Researcher: The target is a polymerase nucleotidyl transferase domain-containing protein from the Patescibacteria group.

Target sequence: MTSAVSDYIQQFVFNLRASRIPFSQVILFGSHAKGKTHAWSDLDLCVVSDVFGEDFQKETILLTKLLPKGDMPVDIIPYSINSFSDKYDPLAKEIRETGVLVS

Starting nanobody, numbered sequentially: EVQLVESGGGLVQAGGSLRLSCAASGRTSSIYAMGWFRQAPGKERTFVARIDWDLGRTYYADSVKGRFTISRDNAKNTVYLQMNSLKPEDTAIYYCAALVFSSTGRFPDYWGQGTQVTVSS

In silico complex, binder last:
């Protein structure tokens, strides 16, 4: 993970805390976690929180508004604590197994 | 399901301009982002530009920054790629792509058929 990616993520986490949205984890996954950059996004982030799970689109938009301005395409996936633990969710499984906790 | 139809490709001389369009139909309310990839002969498909659907944030590959502009017409569910100062290395098949909210978020979920852009020297 480059210094620029790390700074970007830390600014996002700062914005998330300033917004007062409670969260338990912020996890980096996908190509940056594995060092690949040929995908649709350069950075994939997951935010785990008890307040998510009711409206995936609204929650995704809420988190996307907190992203710092930059040239790097970023995808954000909200998860509730319960849905993140779902053994039958292939994306949650991938994130748990290959992701890097960043907050 | 989302269907994507590209248009606007063609032959252009170096230094010229083209505008690509991609019309989305079907369950367009699920679209999270749209964008463009391109594939030159014998090469892997590579990222060109992306626009986030609701917030309008734009992103560009380094090779096209300052020359290409992605935009969206919400009323038409259409994205555009304005390509200026075209170079022979921009020659490729250009694919429209869409990411929907119910996906993994790692790769686009839907692709168009592609439109050829050829830039002659």

Modeller: All structures and outcomes here are a model's predictions, plausible but untested by experiment.

Researcher: Does mutating the binder's Leu99 to Lys, in CDR3, make a stronger or weaker binder?

Modeller: A stronger one, by prediction. The starting nanobody has no reliable placement, whereas this design settles with Lys99 against the target's Trp40. Lysine's long, charged side chain may suit that aromatic ring. This becomes the working design.

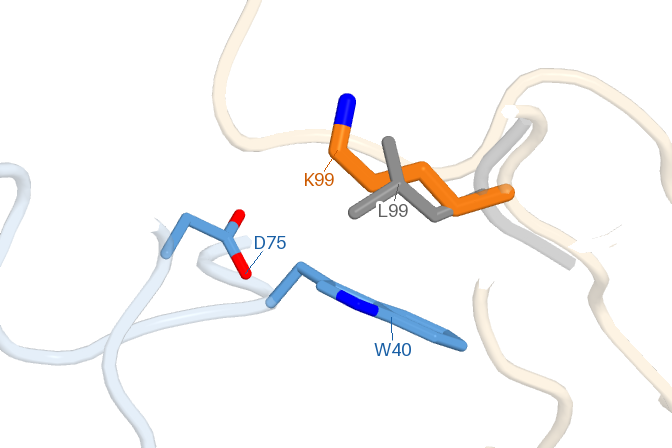
Leu99 to Lys beside target Trp40 and Asp75, with the old side chain gray, the new one orange and target residues blue. These views use one predicted model apiece and draw its polar contacts as dashes; the text follows the consensus of the predictions, so the two can differ.

Researcher: Can Phe101 to Trp, also in CDR3, out-bind the working design?

Modeller: No, it is predicted to fall short. Phenylalanine lies against the target's helical Phe56, Gln57, Thr60 and Ile61. Tryptophan loses Phe56, suggesting that the larger ring fits less well.

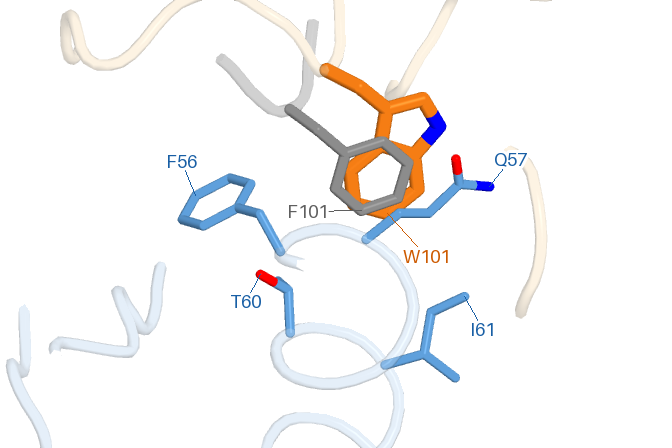
Phe101 to Trp with target Phe56, Gln57, Thr60 and Ile61.

Researcher: Would Asp54 to Ala, in CDR2, hurt the grip?

Modeller: Yes, modelled binding weakens. Both side chains touch the target's Ile61. Elsewhere, the binder's Tyr32 leaves target Thr60 while other contacts form, so the cause is unclear.

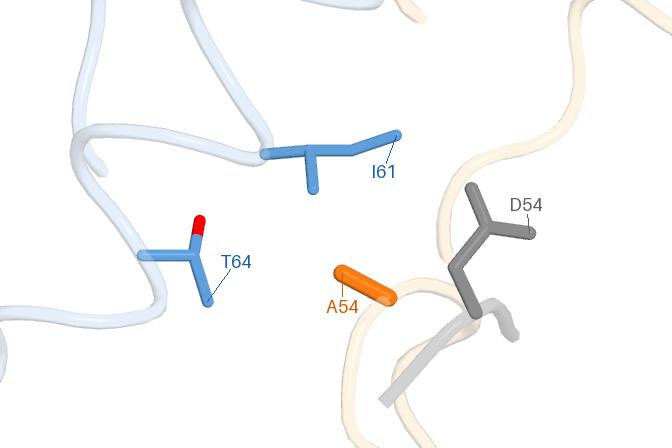
Asp54 to Ala with target Ile61 and Thr64.

Researcher: Does Ala33 to Trp, in CDR1, enhance affinity?

Modeller: No, predicted affinity is greatly diminished. Alanine sits against the target's Trp40, and with tryptophan the nanobody has no dependable placement. There is probably no room for another large ring.

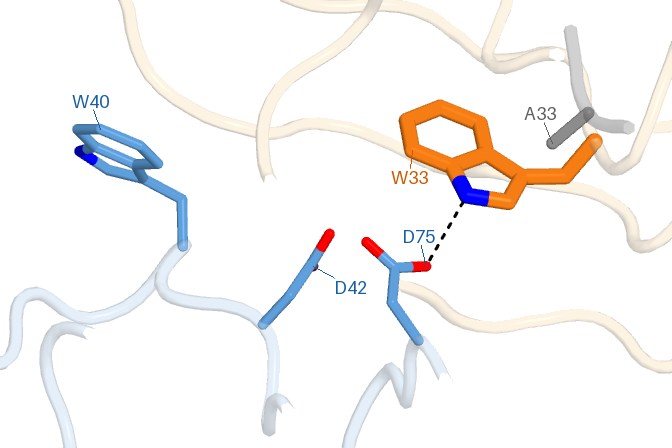
Ala33 to Trp with target Trp40, Asp42 and Asp75.

Researcher: What is your verdict on Arg50 to Phe, in CDR2?

Modeller: A major hindrance, as computed. Arginine rests against the target's Trp40, hydrogen-bonds to its backbone and forms a salt bridge with target Asp75. Phenylalanine can make neither polar link, and the model cannot place this design with confidence.

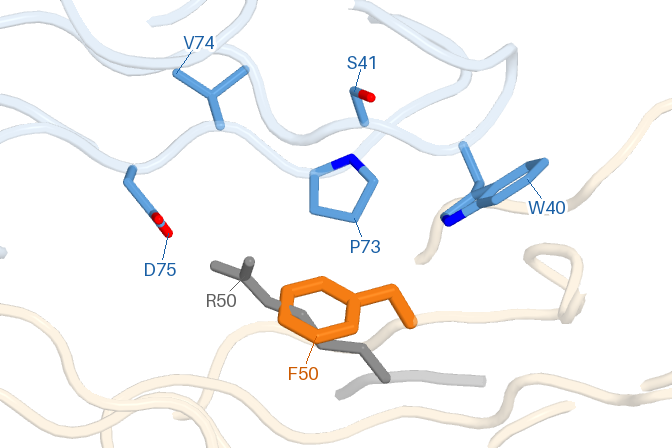
Arg50 to Phe with target Trp40, Pro73 and Asp75.

Researcher: Is the binder stronger or weaker with both Arg50 to Tyr and Arg57 to Ile?

Modeller: Much weaker, the model predicts, again with an uncertain placement. Besides Arg50's links, this removes the CDR2 arginine that hydrogen-bonds to the backbone of target Leu67 and Pro68. The pair doesn't reveal each mutation's share.

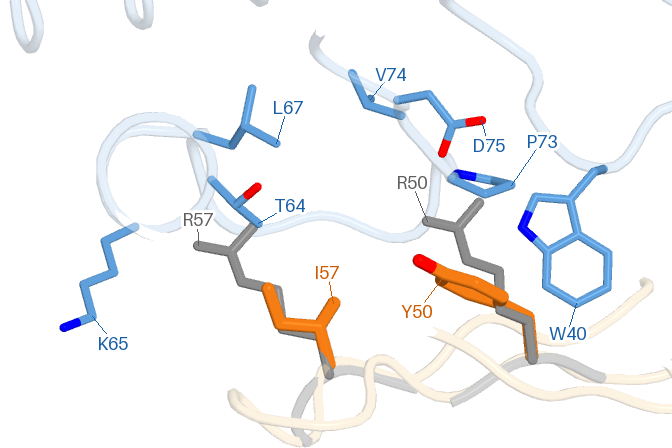
Arg50 to Tyr and Arg57 to Ile, laid onto the earlier pose, with target Trp40, Leu67 and Asp75.

Researcher: Can Val100 to Leu with Pro108 to Ser, both in CDR3, beat the working design?

Modeller: Yes, by a wide predicted margin. Position 100 has no lasting target contact either way, and serine gives up proline's contact with target Trp40. Elsewhere, the binder's Phe37 meets target Ala39, its Arg57 meets Lys69, and its Asp54 forms a salt bridge with target Lys65, while some other contacts vanish. The loop may settle differently, but neither mutation can be credited alone. Both join the working design.

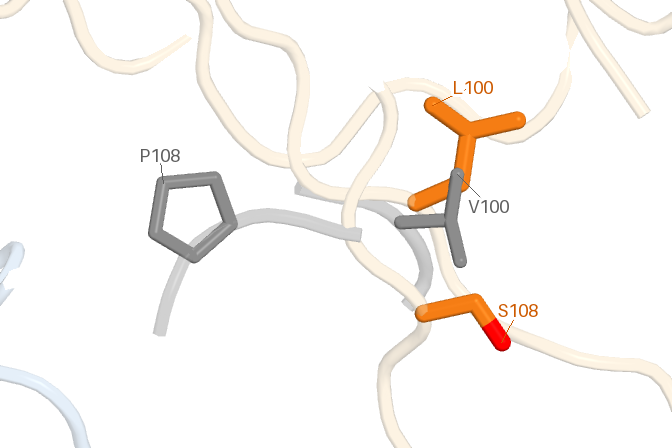
Val100 to Leu and Pro108 to Ser, with the old binder laid onto the new pose and no target residue close enough to draw.

Researcher: On this background, would Asp54 to Ala hurt the grip?

Modeller: No, it is expected to improve it. Alanine gives up the salt bridge to target Lys65 and only grazes Ile61, while the binder's Tyr32 gains contact with target Asp75. Perhaps that exposed bridge is worth little, though the contacts don't fully explain the reversal. Ala54 enters the working design.

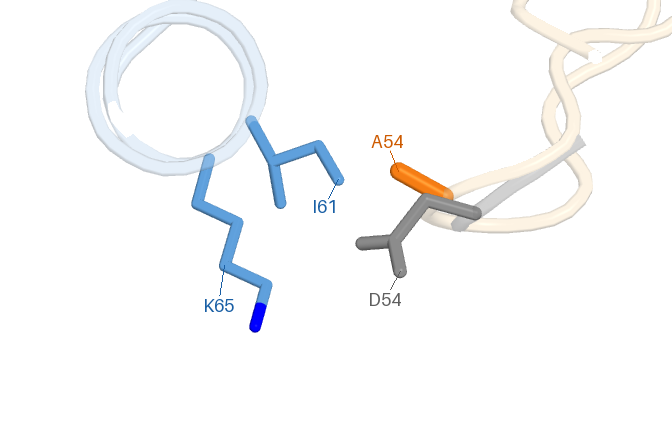
Asp54 to Ala with target Ile61 and Lys65.

Researcher: Does Tyr59 to Val, in CDR2, raise affinity?

Modeller: No, computed affinity drops sharply. Both residues touch the target's Asp71, Met72 and Pro73, but valine probably covers this loop less well than a broad ring. The binder's Arg50 also loses Pro73, and its Arg57 loses the bond to Leu67.

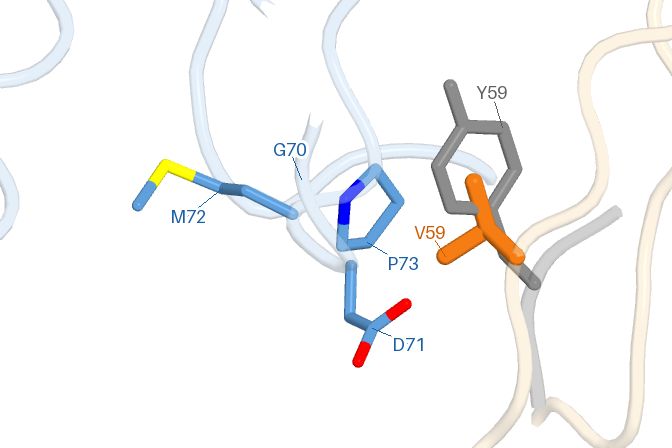
Tyr59 to Val with target Gly70, Asp71, Met72 and Pro73.

Researcher: And Arg50 to Phe on the current working design: help or hindrance?

Modeller: A large predicted hindrance. Phenylalanine retains contact with target Trp40 and Pro73 but loses the backbone hydrogen bond and the Asp75 salt bridge. The binder's Lys99 pairs with Asp75 instead and its Tyr32 lets go, apparently a poor exchange.

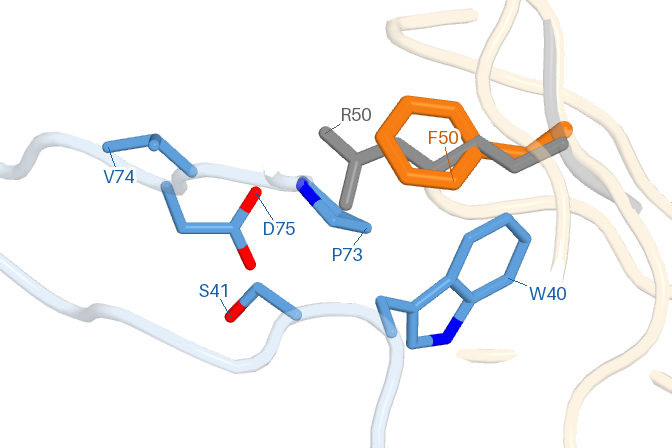
Arg50 to Phe with target Trp40, Pro73, Val74 and Asp75.

Researcher: Do Tyr32 to Lys in CDR1 and Gly105 to Met in CDR3 together strengthen or weaken binding?

Modeller: They weaken it in the model. Tyrosine lies against target Thr60 and Asp75 and hydrogen-bonds to the latter; lysine offers just a salt bridge to Asp75. Methionine loses glycine's faint contact with target Phe56. Either mutation could be responsible.

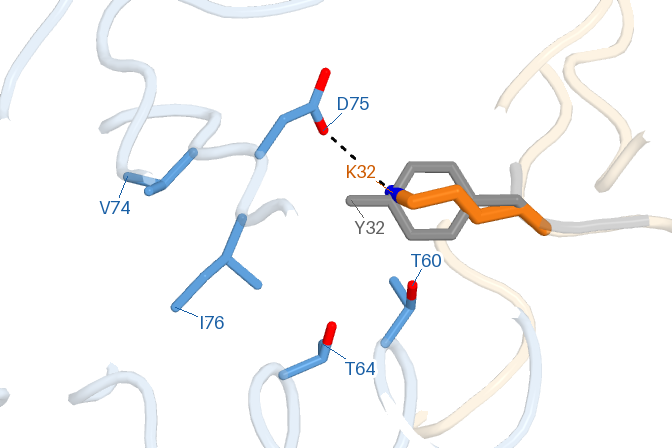
Tyr32 to Lys with target Thr60, Thr64 and Asp75.

Researcher: Can Arg50 to Leu outdo the working design?

Modeller: No, its predicted binding falls far short. Like phenylalanine, leucine touches target Trp40 and Pro73 without arginine's polar links. Hydrophobic contact alone seems insufficient.

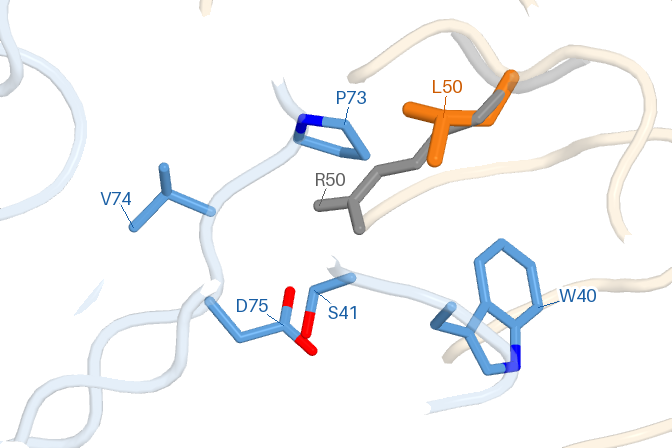
Arg50 to Leu with target Trp40, Pro73 and Asp75.

Researcher: Would Tyr32 to Trp loosen the grip?

Modeller: Yes, severely, according to the prediction. Tryptophan keeps tyrosine's contacts and adds target Phe56 and Ile77. However, the binder's Ser29, Arg50 and Arg57 lose contacts with Gln57, Pro73 and Lys69, respectively. The bulkier ring may shift the surrounding interface.

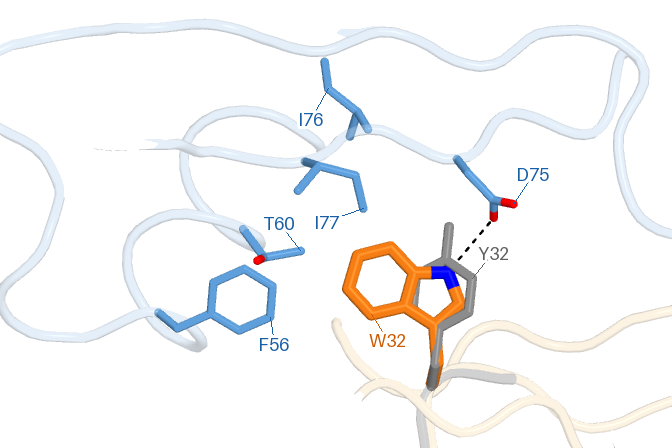
Tyr32 to Trp, with the old binder laid onto the new pose, beside target Phe56, Thr60, Asp75 and Ile77.

Researcher: Does Arg50 to Lys enhance affinity?

Modeller: No, modelled affinity is much lower. Lysine preserves arginine's contacts, including the salt bridge, and adds a bond to the backbone of target Val74. Yet, as with phenylalanine and leucine, the binder's Tyr32 leaves Asp75 and its Lys99 moves in. I infer that arginine's flat guanidinium group organizes this network in a way charge alone cannot.

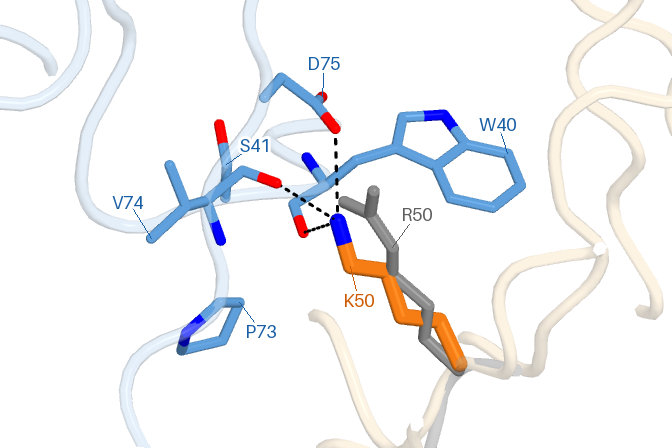
Arg50 to Lys with target Trp40, Pro73, Val74 and Asp75.

Researcher: Is Ser30 to Thr, in CDR1, a help or a hindrance?

Modeller: Neither, by prediction. Both merely brush the target's Gln57, so the extra methyl group probably has little to do. Serine stays.

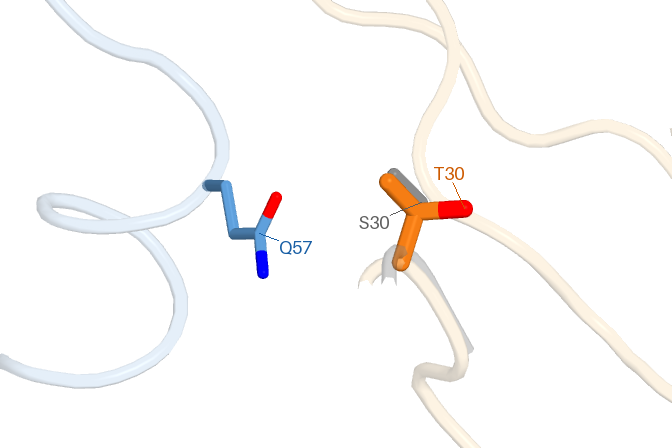
Ser30 to Thr with target Gln57.

Researcher: Does Arg57 to Ala give a stronger or weaker binder?

Modeller: A weaker one, as modelled. Arginine bonds to the backbone of target Leu67 and Pro68 and leans against Lys69. Alanine holds none of these contacts, presumably lacking both the reach and the side-chain donors.

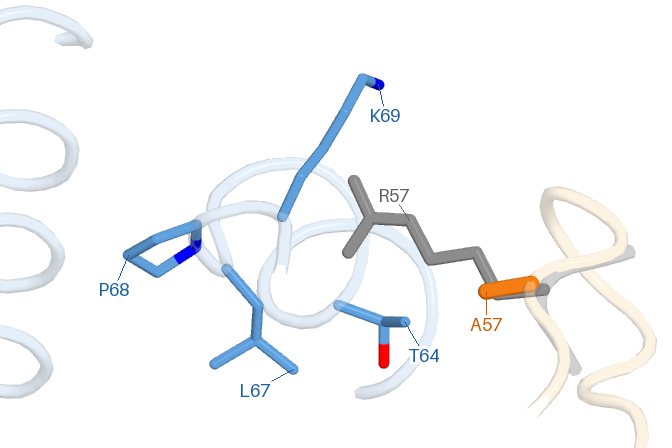
Arg57 to Ala with target Leu67, Pro68 and Lys69.

Researcher: Can Ser30 to Lys out-bind the working design?

Modeller: No, the prediction is roughly a tie, so serine stays. Lysine turns a glancing contact with target Gln57 into a hydrogen bond, but such a bond at the edge may do little better than water.

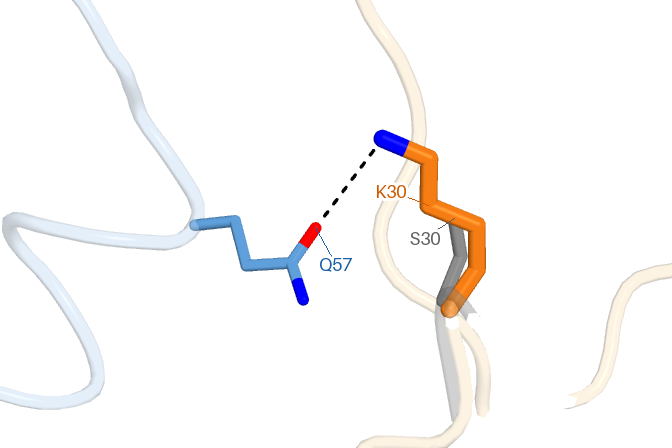
Ser30 to Lys with target Gln57.

Researcher: Would Arg50 to Ser with Arg57 to Lys hurt the grip?

Modeller: Yes, predicted binding is far weaker, and the nanobody sits differently. Serine keeps only a contact with target Trp40, while lysine leaves the Leu67 loop and just skims Gly35. Both arginines' polar anchors are gone, which probably explains the shift.

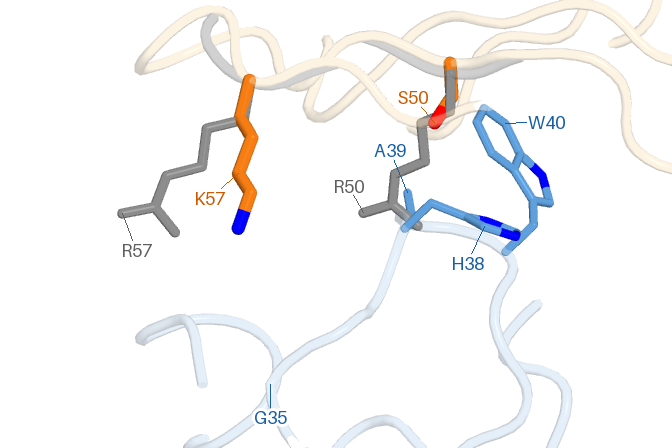
Arg50 to Ser and Arg57 to Lys, with the old binder laid onto the new pose, beside target Gly35, His38, Ala39 and Trp40.

Researcher: Which design is best overall?

Modeller: The one carrying Asp54 to Ala, Leu99 to Lys, Val100 to Leu and Pro108 to Ser. It is confidently placed and predicted to bind far better than the start.

Final sequence: EVQLVESGGGLVQAGGSLRLSCAASGRTSSIYAMGWFRQAPGKERTFVARIDWALGRTYYADSVKGRFTISRDNAKNTVYLQMNSLKPEDTAIYYCAAKLFSSTGRFSDYWGQGTQVTVSS

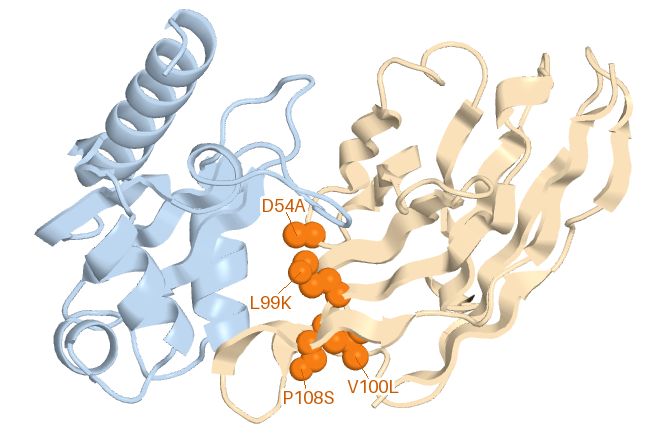
The final complex, with the target pale blue, the binder pale orange and the side chains that differ from the start as orange spheres.

Researcher: What does this target want from a binder?

Modeller: The predictions favor surrounding the target's Trp40 with the binder's small Ala33, Phe37, Ala97, Lys99 and Asp109, and meeting target Asp75 with Arg50 and Tyr32. Along the target loop from Leu67 to Pro73, they favor long, hydrogen-bonding Arg57 and aromatic Tyr59. The binder's Phe101 and Phe107 cover target Phe56, while its Arg106 engages Tyr79 and Asp89, though those last two binder positions are untested.

Leu100 and Ser108 are favored as a pair, and Ala54 only with that pair present. Position 30 tolerates serine, threonine or lysine. The predictions argue against tryptophan at 32, 33 or 101, shrinking 57 or 59, and replacing Arg50, even with lysine.